# Nanobody mutations at the surface of an ester cyclase

The target is an ester cyclase from Pseudonocardiaceae.

Target sequence: MTGTAHYKRLVLELCRAFNDGKISRIDDYLTPDFADLGVSAGPDWFKSSIQALRRSFKDARWDVLGLVAEGTTIVVRLRFSGVHVGDHLGVAPTRCSVSVEQVHIYEGRDGRLATHYCVRDDLELLDQLGVRPDTTMVGETKPMRKKKVAAAAL

Starting nanobody, numbered sequentially along the chain: QVQLQESGGGLVQPGSSLRLSCAASGFTFSSTDMHWVRQAPGKGPEWVSSISHTGGHTNYATSVKGRFSISRDNPSKTLYLQMNSLRPEDSAVYYCAAFVLELSGSSPRSNYYRGQGTQVTVSS

Structure prediction before any mutation:
């Protein structure tokens, strides 16, 4: 019970749990060492991030637009939508409606989902909120003197 | 250049308290949500707590809720973690962390940063 169809079902159930607000059910789908965005911090961090989105966006929805699967890798294309009523990406509530596409990538292991990575169109989201990112804070540092390796989202 | 520097760790007995600090620079701290993550020997990183950029929303891992308190001081660009009623299972290296939104060319990216960490050891 560890085939591709099983992991596809888990991802679809996960999206359903996001939409229904049944966040406690997410534990059943995730490994104890679940890694989100390259950080293996367990399911609680992932759940906390979803809860934060649901607080910041009234009527938050993650609608499945498409799904591709191979082996234990599941790629789902989602449309995230809602009304901006709480802090998000440093932006105070605007009451703007948003609708943006996201791509989420899950890897299955031992009958559960073990990793999550996503690509979000945050610039499009900020444009829909009527806000331009402040590039001066990021661009003000010396660009070629890095001593740390950043864990980058793809 | 984004920099995060943790401090305040140490060796303490069970039931003790410690306050961790994280000095931040190289990004707009007041617009960035902040996190604490810990890593015990032989284990993967464990999320501990998060705080919104204004300080208005906080969240905690089940294992620390009620014992730990996250806070921030935006004018001084400092993140804090007050750890009370410490237990041996809280022993770990503690990192402050952030996803910093950066424009690289015309494409925005949230890049993950954490500091070098501060050791907390709770032993009888």
């Amino acid at each position: 019970m560890t085939g591709t169809a099983h992991y596809k079902r888990l991802v679809l159930e996960l999206c359903r749990a996001f939409n229904d607000g049944k966040i406690s059910r997410i534990d059943d789908y995730l490994t104890p060492d679940f890694a989100d965005l390259g950080v293996s911090a367990g399911p609680d961090w992932f759940k906390s991030s979803i809860q934060a989105l649901r607080r910041s966006f009234k009527d938050a929805r993650w609608d499945v637009l498409g799904l591709v699967a191979e082996g234990t890798t599941i790629v789902v294309r989602l449309r995230f939508s809602g009304v901006h009523v709480g802090d998000h990406l440093g932006v105070a509530p605007t009451r703007c409606s948003v609708s943006v596409e996201q791509v989420h990538i899950y890897e299955g292991r031992d009958g559960r989902l073990a990793t999550h990575y996503c690509v979000r169109d945050d610039l499009e989201l900020l444009d829909q909120l009527g806000v331009r990112p402040d590039t001066t804070m990021v661009g003000e540092t010396k660009p070629m003197r890095k001593k740390k390796v950043a864990a980058a989202a793809l | 250049q984004v920099q995060l520097q943790e401090s305040g760790g140490g060796l303490v007995q069970p039931g003790s308290s410690l306050r961790l600090s994280c000095a931040a620079s190289g990004f707009t701290f007041s617009s960035t949500d902040m996190h604490w993550v810990r890593q015990a020997p032989g284990k993967g990183p464990e999320w501990v707590s998060s705080i919104s950029h204004t300080g208005g929303h906080t969240n905690y891992a089940t294992s620390v809720k009620g014992r730990f308190s996250i806070s921030r001081d935006n004018p001084s660009k400092t993140l804090y973690l007050q750890m009370n009623s410490l237990r041996p299972e809280d022993s770990a290296v503690y990192y402050c962390a952030a996803f910093v939104l950066e424009l690289s060319g015309s494409s925005p990216r949230s890049n993950y940063y954490r500091g070098q960490g501060t050791q907390v050891t709770v032993s009888s």

All structures and effects on binding described here are computed, and none has been tested by experiment.

## CDR2 beside the target's Asp87 loop

Round 1 makes G56R in CDR2, where the binder's glycine has no steady contact with the target. The mutation is predicted to stabilize the complex greatly and enters the working design. Arg56 only grazes target Asp87 and Pro93, but the pose shifts: binder Thr28 gains hydrogen bonds to the backbone of target Val138, while binder Asn59 loses one to target Ser48. The gain may reflect both this repositioning and a positive charge near Asp87.

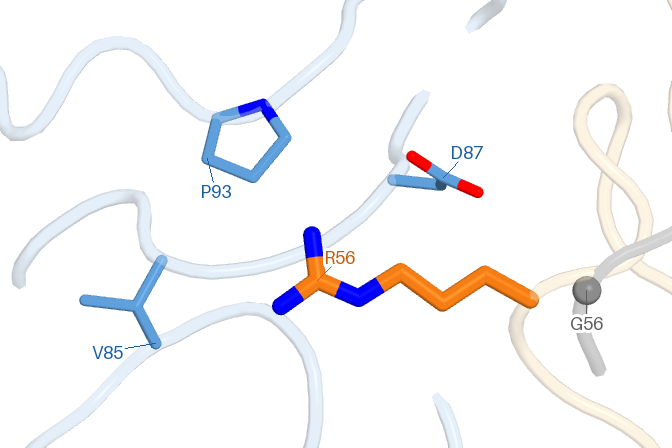
G56R near target Val85, Asp87 and Pro93, with the old residue in gray, the new side chain in orange and target residues in blue. Throughout, dashed lines are the polar contacts of just the one model drawn; the discussion ignores those that don't recur across predictions.

## CDR3 and CDR1 around the site

Round 2 tries S110R at a CDR3 serine with no consistent target partner. It is predicted to be neutral and is not kept. Arg110 forms a salt bridge with target Asp122 but also lies near target Arg120, so attraction and repulsion may roughly cancel.

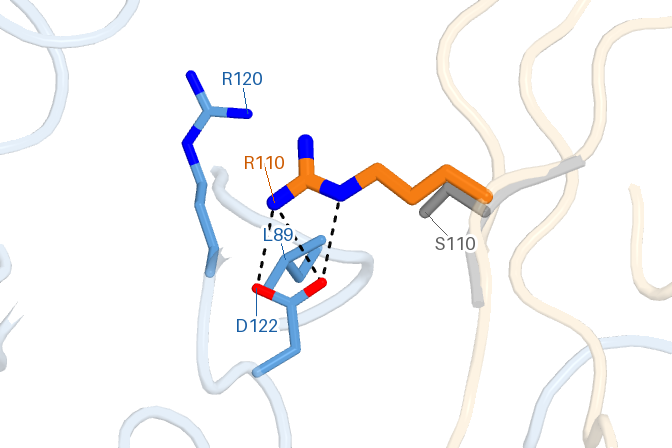
S110R beside target Leu89, Arg120 and Asp122.

In round 3, F27Y adds a hydroxyl to a CDR1 ring that rests against target Val138. The variant ranks about the same, and Phe27 stays. In a shifted pose, Tyr27 only brushes Val138 and binder Thr28 loses its hydrogen bonds there. A new bond from binder His57 to target Arg55 may compensate.

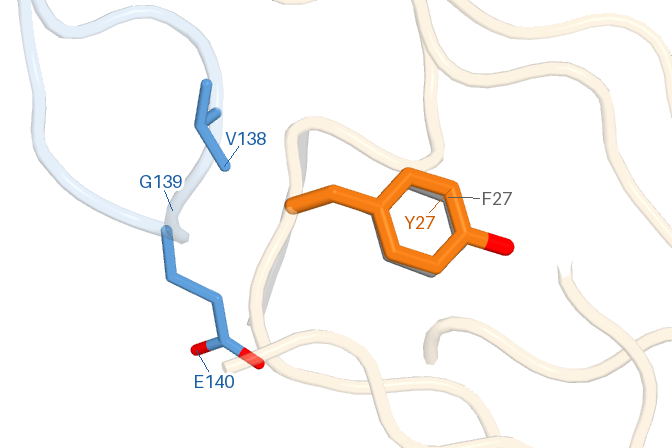
F27Y with target Val138, Gly139 and Glu140.

Round 4 makes the opposite exchange, Y112F, at a CDR3 tyrosine lying against target Val39 and Trp45. The calculation disfavors it, so Tyr112 remains. Phenylalanine keeps both contacts, but the pose moves and CDR2 loses hydrogen bonds to target Gly90 and Arg55. The hydroxyl may help set the binder's orientation, though the local contacts do not show how.

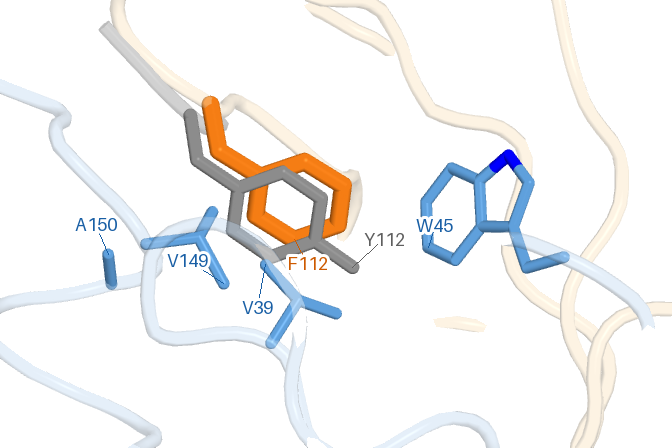
Y112F among target Val39, Trp45, Val149 and Ala150.

## CDR2 and CDR3 against the target's loops

Round 5 tests R56K, replacing the arginine that skims target Asp87 and Pro93. It ranks worse, and Arg56 is retained. Lysine still grazes Asp87, but hydrogen bonds disappear between binder Ser52 and Asp87, and between binder Thr28 and target Val138. Positive charge alone seems insufficient, and arginine's longer reach or broad guanidinium group may matter.

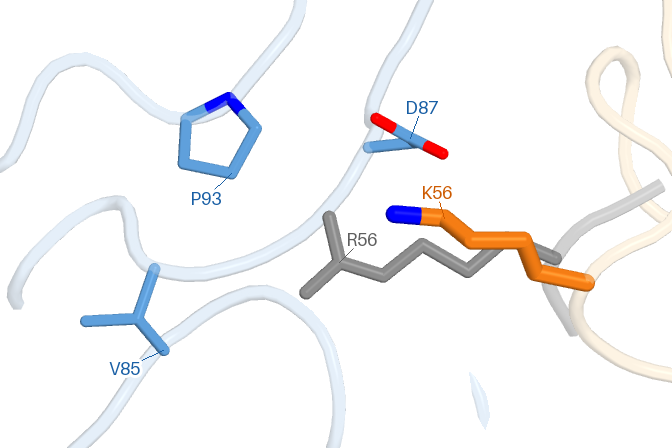
R56K near target Val85, Asp87 and Pro93.

Round 6 combines H53N+R56K. Binder His53 sits against target Asp87, Gly90 and Val91 and hydrogen-bonds to the Gly90 backbone, while Arg56 makes its light contacts nearby. The pair is predicted to be deleterious and is dropped. Asn53 scarcely reaches Asp87, Lys56 has no steady partner, and binder Thr28 again loses its bonds to target Val138. New bonds from binder Asn59 to target Ser48 and Gln51 apparently cannot make up the loss.

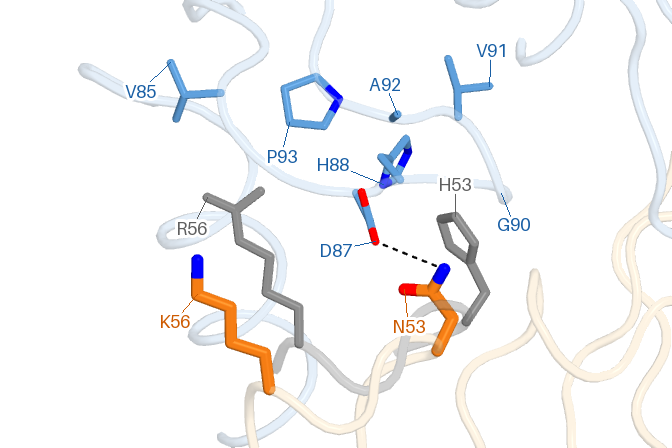
H53N+R56K along the target loop containing Asp87, Gly90, Val91 and Pro93.

In round 7, S52N+L103F alters a CDR2 serine hydrogen-bonded to target Asp87 and a CDR3 leucine touching target Pro133 and Thr135. The combination is predicted to destabilize the complex severely and is not carried forward. No reliable binding arrangement emerges, so the new contacts are unknown. Both side chains grow, making crowding plausible, but neither can be singled out.

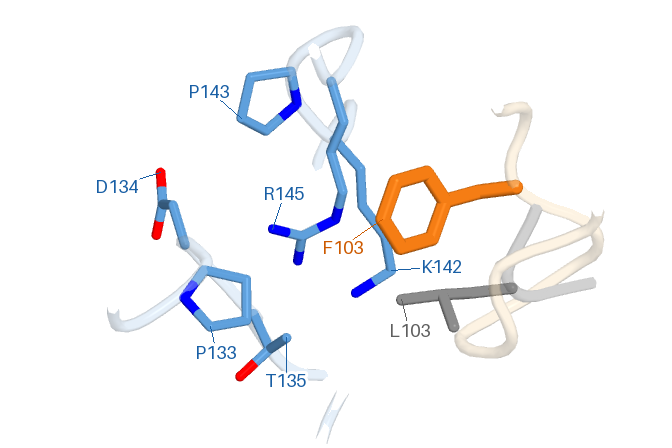
L103F with nearby target residues, including Pro133, Asp134 and Thr135.

Round 8 introduces H53D+V100S, changing the histidine on the target's Asp87 loop and a CDR3 valine that contacts target Val138. It ranks far worse and is set aside. The binder cannot be placed with confidence. An acid near Asp87 could be repelled, and serine could weaken a nonpolar contact, but both explanations rest on chemistry alone.

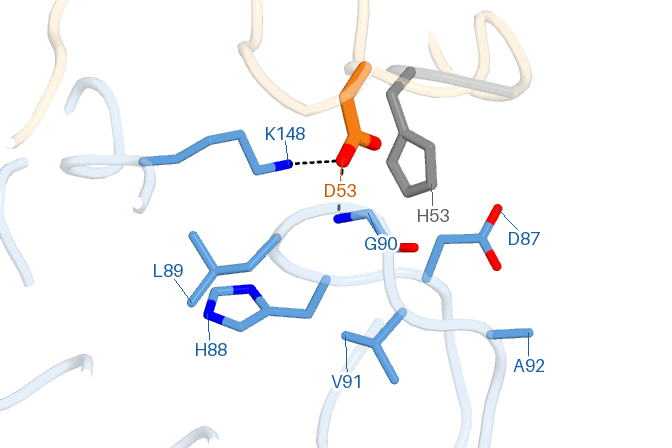
H53D with target residues including Asp87, Gly90 and Val91.

Round 9 changes that same loop-contacting histidine by itself, with H53S. This is disfavored by the calculation, and His53 stays. Ser53 hydrogen-bonds to target Asp87, but the contacts with target Gly90 and Val91 vanish, and binder Ser52 and His57 lose their hold on Asp87. A small polar group probably cannot replace a ring that spans several loop residues.

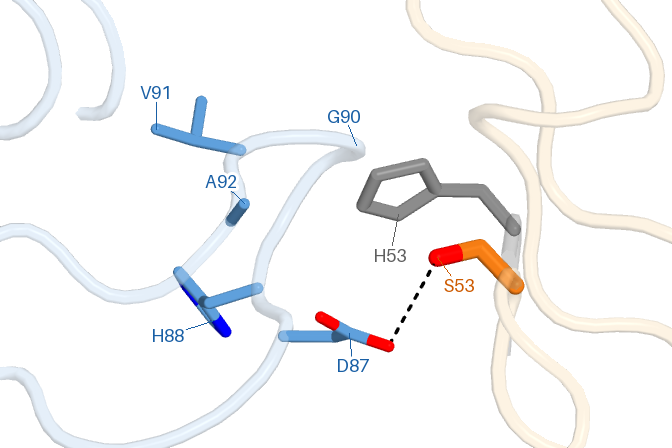
H53S facing target Asp87, His88, Gly90, Val91 and Ala92.

## CDR1 position 31 and the flank of CDR3

Round 10 tries S31K+N111L. In CDR1, Ser31 lightly touches target Leu89, Gly90 and Gly139 through Thr141, while Asn111 in CDR3 has no steady contact. The predicted effect is neutral, and neither mutation is kept. Lys31 settles against Gly90, and Leu111 finds no partner. The pose shifts and binder Thr28 loses its contacts with target Val138 and Glu140, perhaps offsetting any gain.

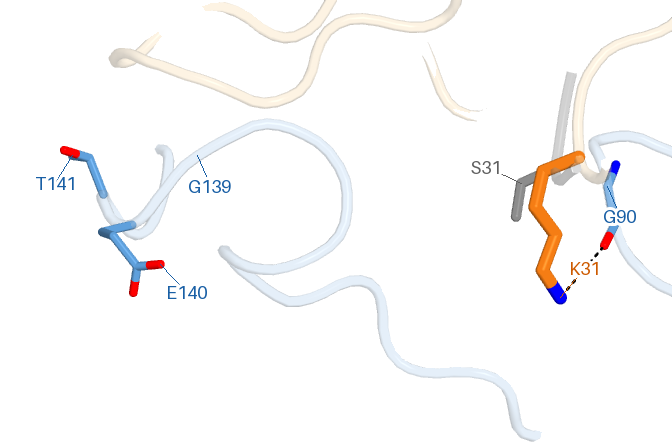
S31K near target Gly90, Gly139, Glu140 and Thr141.

Round 11 makes S31K+S110R, replacing the lightly engaged Ser31 and the unengaged Ser110. The pair is predicted to be beneficial, and both mutations join the working design. Lys31 lies against target Met137. Arg110 bridges to target Asp122 and rests on target Leu89 and Arg120, despite the latter's like charge. Binder Leu101 and Leu103 gain contacts with target Met137 and Val138 respectively, although backbone hydrogen bonds to that segment are lost. Since S110R alone is neutral, as is S31K alongside N111L, the benefit seems to depend on the combination.

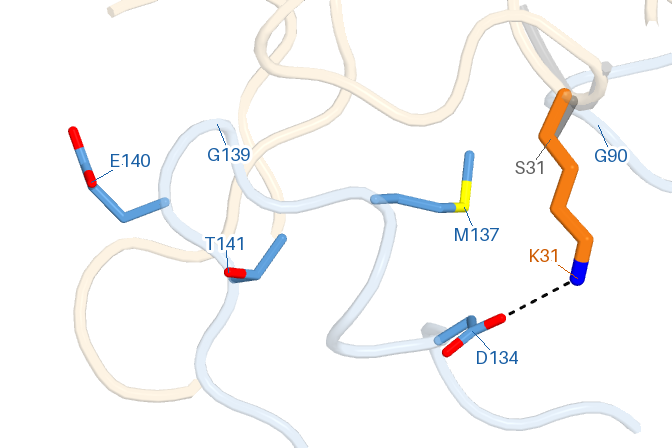
S31K with target residues including Gly90, Met137 and Glu140.

## Around target Trp45 and Arg55

In round 12, H35R replaces a CDR1 histidine that lies against target Trp45. The calculation strongly disfavors it, so His35 is retained. The model offers no trustworthy pose. Binder Val37, Trp47 and Phe99 also gather around this tryptophan, and a long, charged side chain is probably hard to accommodate in such a nonpolar cluster.

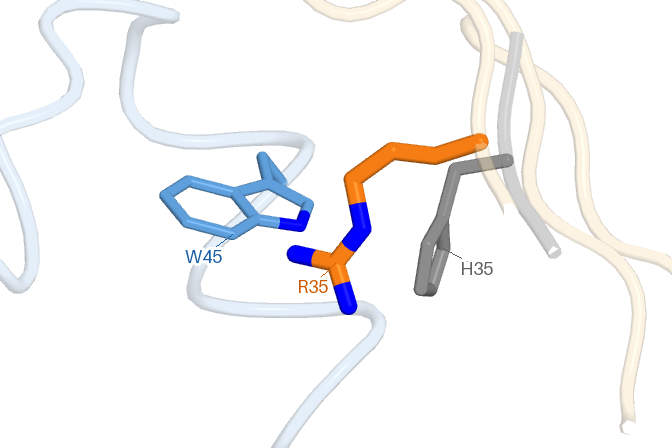
H35R beside target Trp45.

Round 13 tests H57T+E102L. His57 in CDR2 contacts target Arg55 and Asp87, and Glu102 in CDR3 contacts target Val138. Predicted to be highly deleterious, the pair is discarded. Leu102 still meets Val138, but Thr57 only grazes Arg55, and CDR3 loses contacts with target Pro133, Leu89 and Arg120. Losing the histidine's span between helix and loop may matter, as may removing the glutamate's charge, but the effects are not separated.

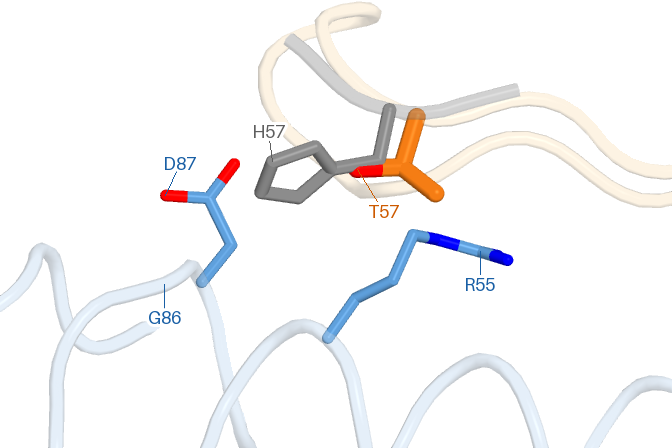
H57T near target Arg55, Gly86 and Asp87.

## The target's Asp122 helix and Val138 segment

Round 14 makes T28S in CDR1, where the threonine now hydrogen-bonds to the backbone of target Thr136. The ranking is essentially unchanged, and Thr28 stays. Serine preserves the bond and touches target Val138, while binder Leu101 trades target Met137 for Val138. The threonine's methyl group appears dispensable here.

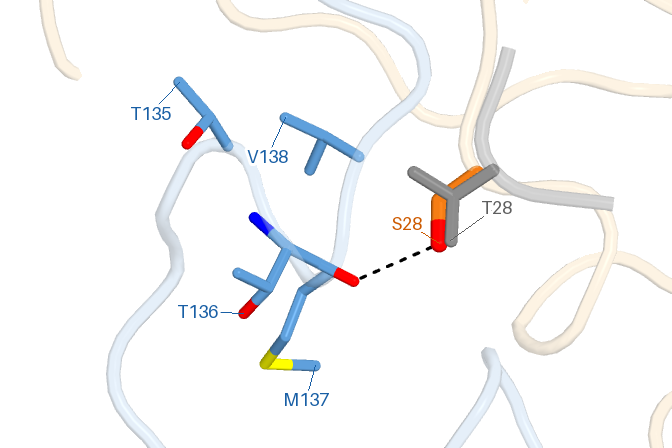
T28S alongside target Thr135, Thr136, Met137 and Val138.

Round 15 brings G26R+L101Y. Gly26 in CDR1 skims target Gly139 and Glu140, and Leu101 in CDR3 leans on target Met137. Together the mutations are predicted to destabilize the complex, and neither is adopted. Arg26 just reaches target Thr141, while Tyr101 contacts target Leu89 and hydrogen-bonds to target Asp122. In the shifted pose, binder Pro108 loses contact with Asp122, and binder Arg110 with target Leu89 and Arg120. Tyrosine may be competing for a surface that its neighbors already use.

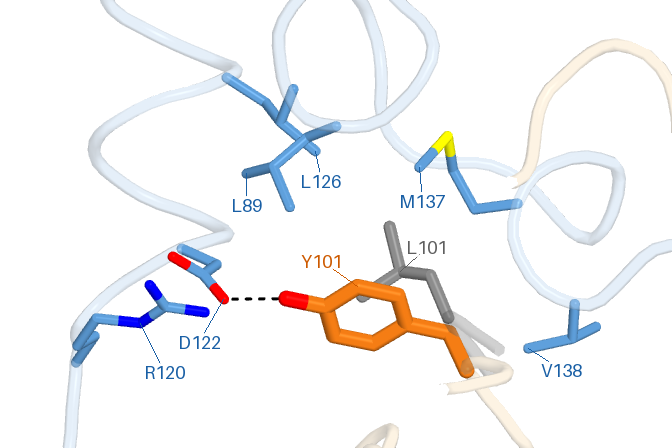
L101Y among target residues including Leu89, Arg120, Asp122 and Met137.

In round 16, L103F+P108L changes two CDR3 residues: Leu103 touches target Pro133 and Val138, and Pro108 touches target Asp122 and Leu123. The variant ranks better and becomes the working design. Phe103 keeps the old partners, adds target Leu123 and Thr135, and makes a backbone-to-backbone hydrogen bond with target Gly139. Leu108 retains proline's contacts, and binder Leu101 gains one with target Leu89. Fuller nonpolar packing is a plausible reason, though neither mutation is tested alone. The contrast with round 7 suggests that the effect of a variant carrying Phe103 depends on what accompanies it.

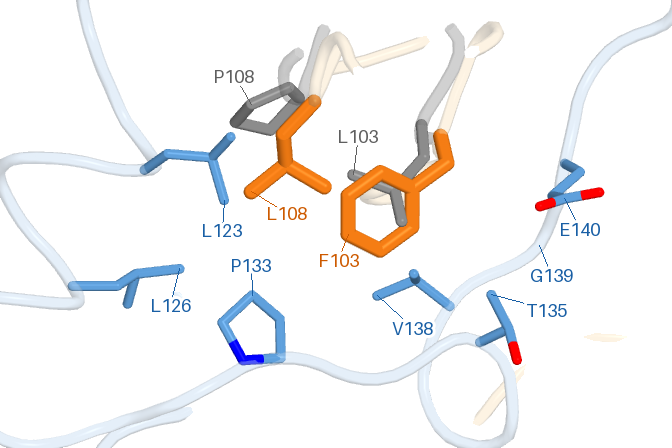
L103F+P108L with target residues including Leu123, Pro133, Thr135, Val138 and Gly139.

## The target helix bearing Trp45 and Ser48

Round 17 tries H35Y+N59S. Binder His35 rests on target Trp45, and Asn59 in CDR2 has only glancing contact with target Ser48 and Gln51. The calculation shows no clear preference, so the working design stands. Tyr35 maintains the Trp45 contact, and Ser59 brushes Ser48. Read alongside H35R, this suggests that position 35 accepts another aromatic ring more readily than a flexible, charged chain.

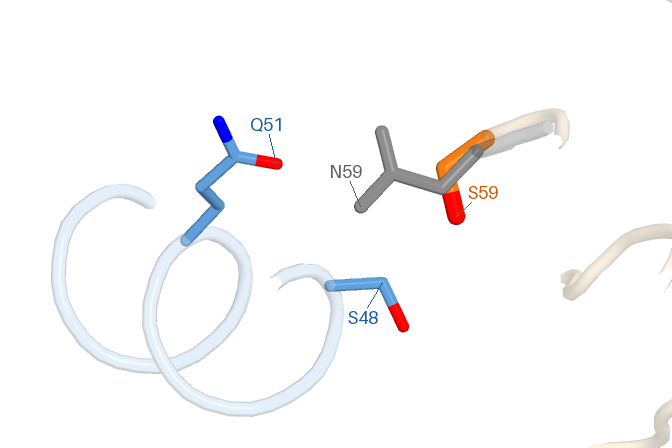
N59S beside target Ser48 and Gln51.

Round 18 makes S50D at a CDR2 serine that just reaches target Trp45. It is predicted to be deleterious, and Ser50 remains. Asp50 and binder Asn59 both form hydrogen bonds to target Ser48, and binder His35 gains one to Trp45. These added bonds do not explain the result. One possibility is that stripping water from a carboxylate beside the tryptophan costs more than they return.

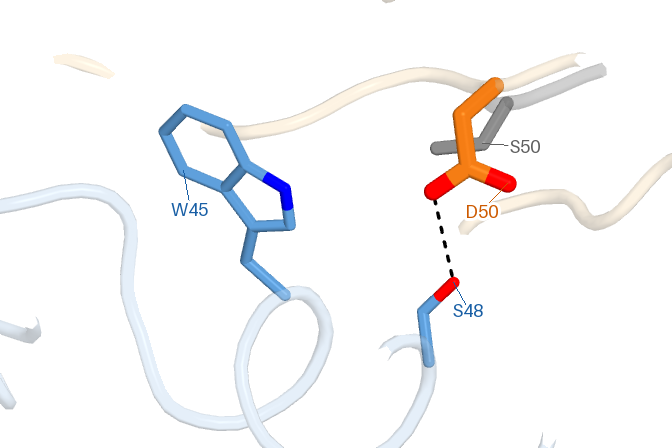
S50D next to target Trp45 and Ser48.

## The whole interface

The best design overall is the one from round 16, carrying S31K+G56R+L103F+P108L+S110R. It ranks far better than the start, and its interface is predicted with confidence.

Final sequence: QVQLQESGGGLVQPGSSLRLSCAASGFTFSKTDMHWVRQAPGKGPEWVSSISHTGRHTNYATSVKGRFSISRDNPSKTLYLQMNSLRPEDSAVYYCAAFVLEFSGSSLRRNYYRGQGTQVTVSS

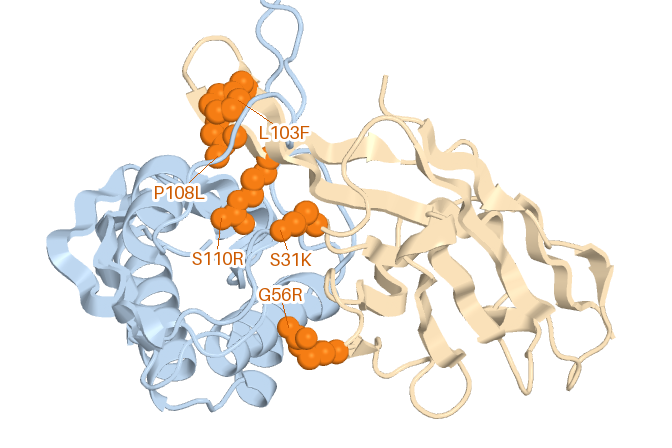
The whole final complex, with the target in pale blue, the binder in pale orange and side chains that differ from the start as orange spheres.

The predictions favor a binder that surrounds target Trp45 with aromatic and nonpolar side chains, here His35, Val37, Trp47, Phe99 and Tyr112. Binder Trp47 also pairs its backbone with that of target Ala41. Tyrosine appears tolerated at binder position 35, whereas arginine there, aspartate at 50 and loss of the Tyr112 hydroxyl are all disfavored.

At target Asp87, the calculation prefers hydrogen-bond donors and rings that cover the surrounding loop. Binder Ser52 and Thr54 supply hydroxyls, Arg56 forms a salt bridge in the final model, and His53 and His57 extend the contact to target Gly90, Val91 and Arg55. Lysine at 56 and serine at 53 each rank worse, as does every paired change that removes either histidine.

Between the target's Asp122 helix and Val138 segment, the favored CDR3 carries the bulky nonpolar pair Phe103 and Leu108. Binder Arg110 adds a salt bridge to Asp122, with a predicted benefit only in the company of Lys31. Across the site, the predictions favor broader packing that preserves neighboring contacts, and they argue against gaining a hydrogen bond by displacing those contacts or placing a charge beside target Trp45.